The target is a bacterial dUTP diphosphatase.

Target sequence: MPSKAYPGDLGFDLYASVDCEIPPSEQAAVGTGITVEMPEGWGGILKDRSSMALKRIYISAGVIDQGYRGEIKALLRNESQVTYKIRRGDKIAQMVPVQVTDWTVMETSGLKDTDRDANGFGSSGK

Starting nanobody, numbered sequentially along the chain: QVQLVESGGGSVQAGGSLRLSCAASGSSISNYPMGWYRQAPGKQRELVAAIDLLGFKIYADFVKGRFTISRDNAKNTVYLQMNSLKPEDTAVYYCKATLSNDPFDEDAISYWGQGTQVTVSS

Computed backbone of the complex, before any changes:
């Protein structure tokens, strides 16, 4: 089966648009120089790069809602004991597309009423 | 093999609009992430906008809502609608079809058009 570029891909890489440094135990919001318009029903998650995670540099709060139109920034937390240096053009994260399903929260008491001629959960509770 | 031909470039005054077209032949654009890139004299080629197969649109931050990428699979054509043009938008604009959903992936197999000049005068 010939594969298109997307079936095997996990998303796309994000690159730093600025130089910056992250001291030990600190974090920084590092700009990527891009914005993303997502199709209806989709959002995104920023994921760590494995090479950075090996150095104890992690993504915090990586959910990007469908309606977000600002610059994508990677919130990177340095859990190491050395300052982490980022240069413009470095890969700093991945964006992974996520399909979002709307769902409605319903109370379970309504379901008990539809099963009144059978033992529903609420019937046993009195 | 896909061949790409850009058109719609030209000269316009600042604040004006242009619509760039990228007509593809030899293959369907529905199979490729597509993008627009630009290169001003003495500068490196840079991303302007990209659209992947899922419909995600990726824009350089300098676009600031002024440009819109779109595709028309029936016409096998990708567009870049450019509004509120500024002199710094002056560049040669290139269309790309690629096998990567990463618009910055330089190692992916990619097909480029010849480019179309956009000149914005103050």
């Amino acid at each position: 089966m010939p594969s298109k570029a997307y079936p095997g891909d996990l998303g796309f890489d994000l690159y730093a648009s600025v130089d910056c440094e992250i001291p030990p135990s600190e974090q920084a919001a590092v700009g990527t120089g891009i914005t993303v318009e997502m199709p209806e029903g989709w959002g995104g998650i920023l994921k760590d790069r494995s090479s950075m995670a090996l150095k104890r540099i992690y993504i915090s709060a990586g959910v990007i809602d469908q309606g977000y139109r600002g610059e994508i920034k990677a919130l990177l937390r340095n859990e190491s004991q050395v300052t982490y240096k980022i240069r413009r053009g470095d890969k700093i994260a991945q964006m992974v597309p996520v399909q979002v399903t709307d769902w409605t929260v319903m109370e379970t008491s309504g379901l008990k009423d539809t099963d009144r001629d059978a033992n529903g959960f609420g019937s046993s509770g009195k | 093999q896909v061949q790409l031909v850009e058109s719609g470039g030209g000269s316009v005054q600042a604040g004006g609009s242009l619509r760039l077209s990228c007509a593809a032949s030899g293959s369907s654009i529905s199979n490729y992430p597509m993008g627009w890139y630009r290169q001003a004299p003495g500068k490196q080629r840079e991303l302007v906008a990209a659209i992947d197969l899922l419909g995600f649109k990726i824009y350089a931050d300098f676009v600031k809502g002024r440009f819109t990428i779109s595709r028309d699979n029936a016409k096998n054509t990708v567009y870049l609608q450019m509004n509120s043009l500024k002199p710094e938008d002056t560049a040669v604009y290139y269309c790309k079809a690629t096998l990567s959903n990463d618009p910055f992936d330089e190692d992916a197999i990619s097909y480029w058009g010849q480019g179309t000049q956009v000149t914005v005068s103050s």

All structures and binding effects here are predictions from computer-modelled interfaces, not measurements.

Problem: What does K57R, in the binder's CDR2 loop, do?

Solution: Predicted affinity holds steady, so the starting design remains the current lead. Arg57 keeps the backbone hydrogen bond to target Glu37 and trades packing against it for a salt bridge, while binder Tyr59 now packs against it. The added charge pairing brings no evident benefit.

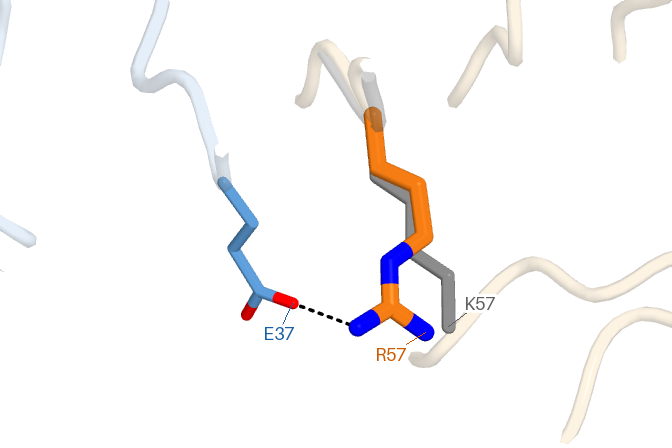
K57R beside target Glu37, with the old side chain gray, the new one orange and the target blue. Here and below, any dashes link polar atoms that lie close in one sampled model; some don't hold up in repeat predictions, and the text doesn't count them.

Problem: How does a short polar side chain fare here, with K57T?

Solution: Predicted affinity falls sharply, and the variant cannot be placed reliably on the target. Threonine may be too short to lie against target Glu37 as lysine does.

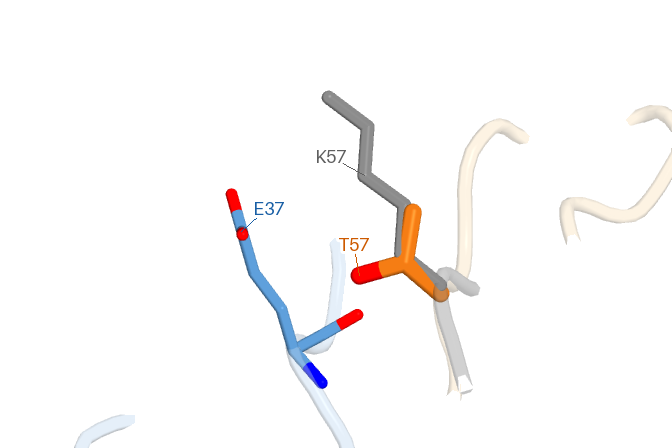
K57T overlaid on the lead's pose, beside target Glu37.

Problem: What follows from P33I in CDR1?

Solution: Predicted affinity falls. Binder Pro33 has no consistent contact, and isoleucine only grazes target Phe12. Other contacts appear, including a salt bridge from binder Lys57 to target Glu37, but binder Phe104 leaves target Ile34. The bulkier residue may unsettle neighbouring loops.

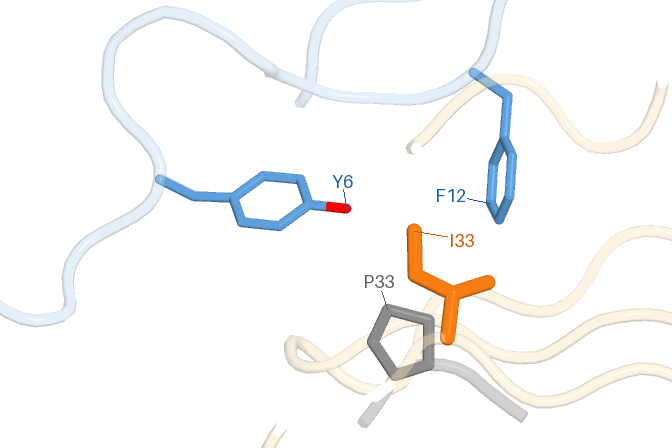
P33I with target Tyr6 and Phe12.

Problem: What if K57N and Y59S in CDR2 accompany N101W in CDR3?

Solution: There is a large fall in predicted affinity, and no dependable pose. In the lead, Lys57 and Tyr59 make backbone hydrogen bonds with target Glu37 and Thr35, and Asn101 rests against target Asp9. Disturbed backbone pairing or tryptophan's bulk could be responsible, but their effects cannot be separated.

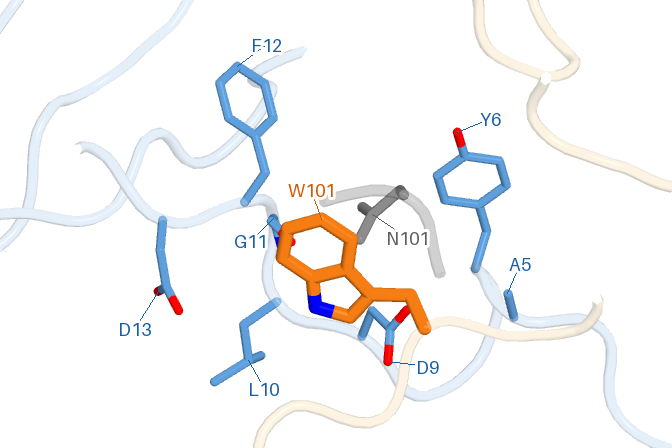
N101W overlaid on the lead's pose, near target Asp9, Leu10 and Phe12.

Problem: How does P33A work together with the CDR2 mutations G55L and K57R?

Solution: Predicted affinity rises, and this variant becomes the current lead. Ala33 makes no lasting contact, Leu55 skims target Glu37 and Pro39 as glycine does, and Arg57 adds a salt bridge to Glu37. Binder Asp102 moves its hydrogen bond from target Tyr15 to the Asp13 backbone, while binder Phe104 leaves target Tyr15 and Ile34. No single mutation can take the credit.

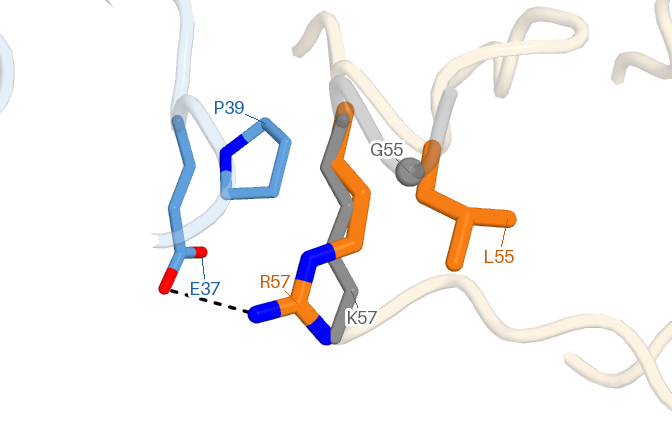
K57R and G55L with target Glu37 and Pro39.

Problem: What happens when D102I makes an acidic CDR3 position hydrophobic?

Solution: Predicted affinity drops steeply, leaving the pose uncertain. Binder Asp102 lies against target Phe12 and bonds to the backbone of target Asp13. Isoleucine's side chain cannot hydrogen-bond, which may cost more than is gained by removing the repulsion between the aspartates.

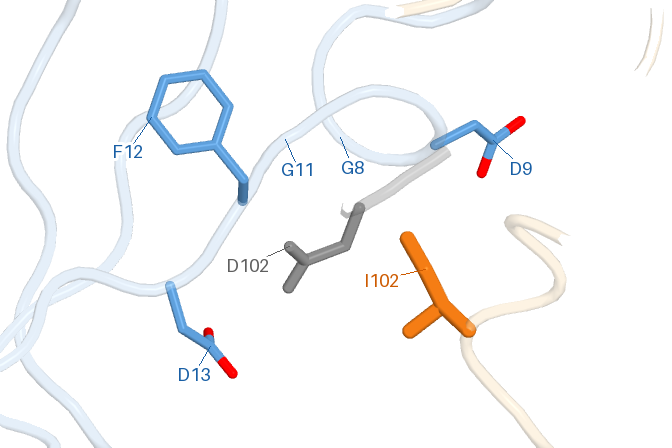
D102I overlaid on the lead's pose, near target Asp9, Phe12 and Asp13.

Problem: What does restoring lysine with R57K do?

Solution: Predicted affinity is essentially unchanged, and the lead keeps Arg57. The salt bridge to target Glu37 disappears while the backbone bond and packing remain, again suggesting that the bridge is dispensable.

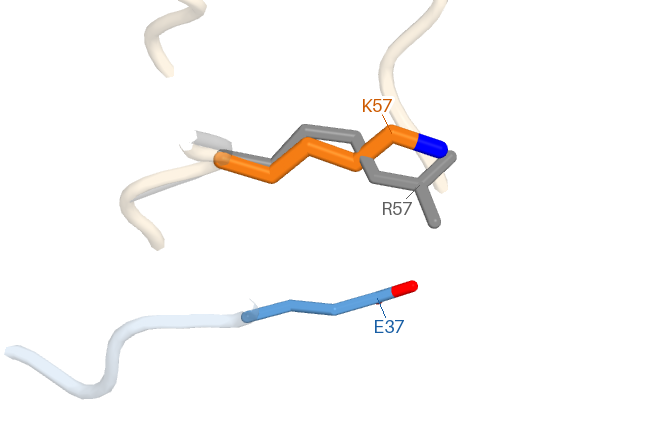
R57K beside target Glu37.

Problem: What comes of combining L53Y and F56K in CDR2 with D102N?

Solution: Predicted affinity falls a long way, and no clear pose emerges. Binder Leu53 has no regular contact, but Phe56 nestles among target Phe12, Met38, Pro39, Trp42 and Pro97. A charged lysine probably suits this hydrophobic patch poorly, although the other mutations may contribute.

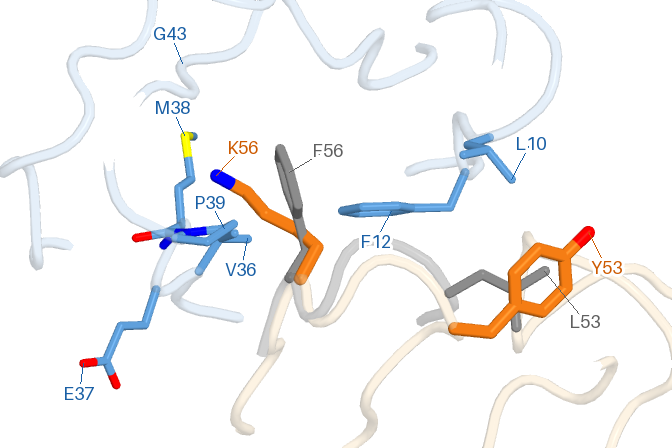
F56K and L53Y overlaid on the lead's pose, near target Leu10, Phe12, Met38 and Pro39.

Problem: How does F104I, exchanging a CDR3 ring for a branched side chain, turn out?

Solution: The variant loses heavily in predicted affinity and has no trustworthy pose. In the current lead, Phe104 leans on target Phe12. Isoleucine is also hydrophobic, so the ring's size or flatness probably matters.

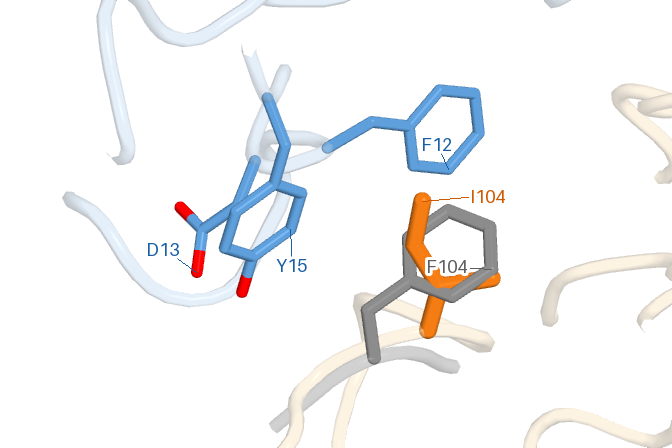
F104I with target Phe12, Asp13 and Tyr15.

Problem: What is the effect of L53M in CDR2?

Solution: It lowers predicted affinity. Neither leucine nor methionine touches the target consistently, so the contacts do not explain the loss.

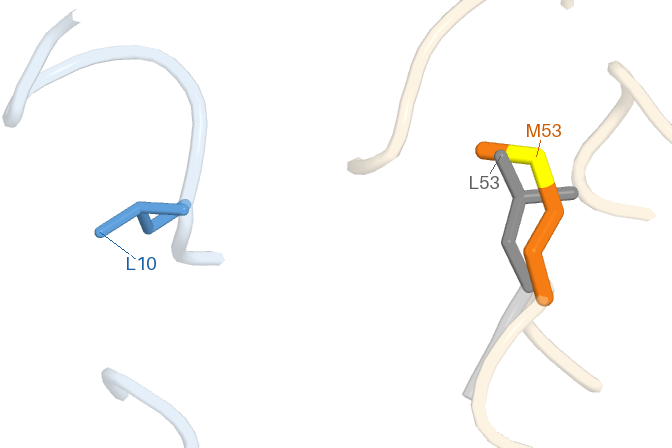
L53M near target Leu10.

Problem: Where does N101S, a smaller polar residue in CDR3, take the design?

Solution: Predicted affinity falls. Ser101 keeps the hydrogen bond to the backbone of target Asp9 and the contact with Leu10, but no longer packs against Asp9. Its shorter reach may be the cause.

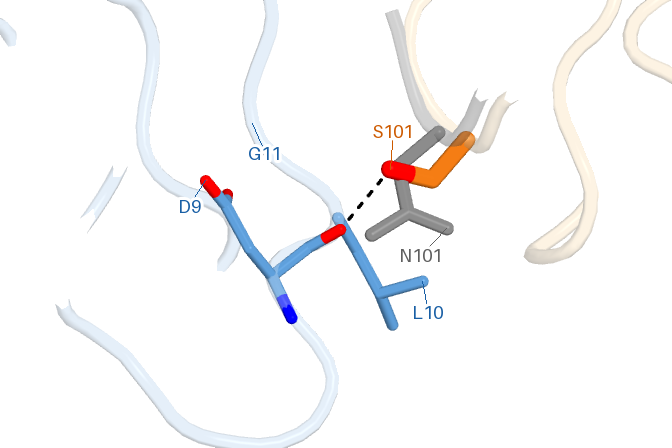
N101S with target Asp9, Leu10 and Gly11.

Problem: What if the reversions L55G and R57K are joined by N101D?

Solution: Predicted affinity stays about level, and the lead stands. Gly55 still only brushes the target, Lys57 gives up the salt bridge, and Asp101 bonds to the backbone of target Leu10 instead of Asp9. This hints that Ala33 matters to the earlier gain, though N101D could be offsetting a loss.

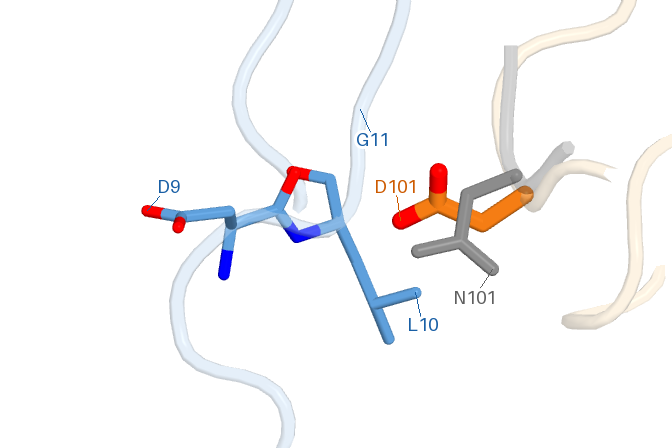
N101D with target Asp9, Leu10 and Gly11.

Problem: How does the binder respond to D52T in CDR2?

Solution: Predicted affinity rises, making this variant the current lead. Asp52 only grazes target Leu10 and Phe12, whereas Thr52 settles against Phe12. Binder Phe104 also regains contact with target Tyr15. A neutral side chain with a methyl group plausibly suits this nonpolar surface better than a carboxylate, which is costly to take out of water.

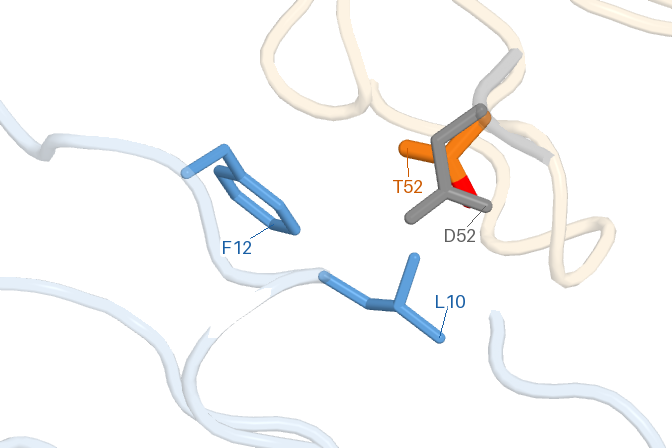
D52T with target Leu10 and Phe12.

Problem: What happens with the smaller side chain of F56T?

Solution: Predicted affinity plunges. Thr56 still reaches target Phe12 and Met38 but loses Pro39, Trp42 and Pro97, suggesting that it takes a large side chain to span this patch.

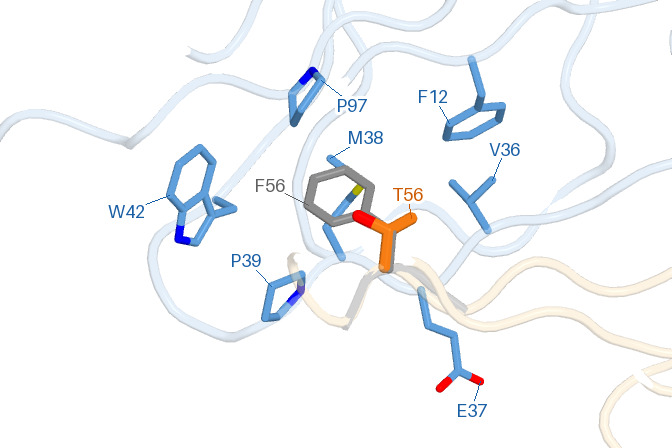
F56T with target Phe12, Met38, Pro39, Trp42 and Pro97.

Problem: What does a more polar ring bring, with F104H?

Solution: It brings a fall in predicted affinity, so Phe104 stays. Both rings rest against target Tyr15, leaving no lost contact to blame. Histidine may simply offer less hydrophobic surface.

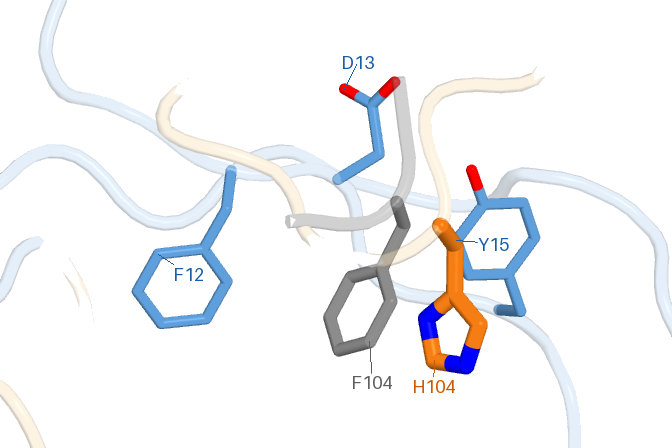
F104H with target Phe12, Asp13 and Tyr15.

The best design carries P33A, D52T, G55L and K57R, with a confidently modelled interface and predicted affinity far above the start.

Final sequence: QVQLVESGGGSVQAGGSLRLSCAASGSSISNYAMGWYRQAPGKQRELVAAITLLLFRIYADFVKGRFTISRDNAKNTVYLQMNSLKPEDTAVYYCKATLSNDPFDEDAISYWGQGTQVTVSS

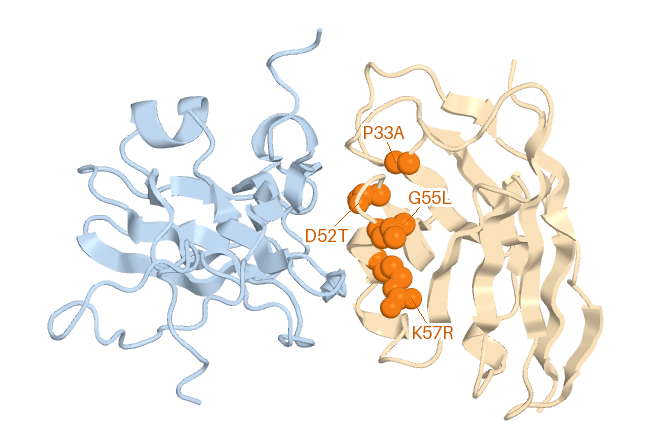
The final complex, with the target pale blue, the binder pale orange and the mutated side chains as orange spheres.

The predictions favor a binder that covers the hydrophobic surface around target Phe12, Trp42 and Pro97. CDR2 does this with a large aromatic Phe56, supported by Leu54, Ile58 and a neutral Thr52. Binder Arg57, Tyr59 and framework Asp61 pair their backbones with target Glu37, Thr35 and Gly33, and position 57 does about equally well with either long, basic residue, lysine or arginine.

In CDR3, the models prefer a hydrogen-bonding side chain of asparagine's size at 101, aspartate at 102 and phenylalanine at 104, while in CDR1 a small alanine at 33 accompanies the gains. They argue against threonine at 56 or 57, isoleucine at 33, 102 or 104, methionine at 53, serine at 101 and histidine at 104.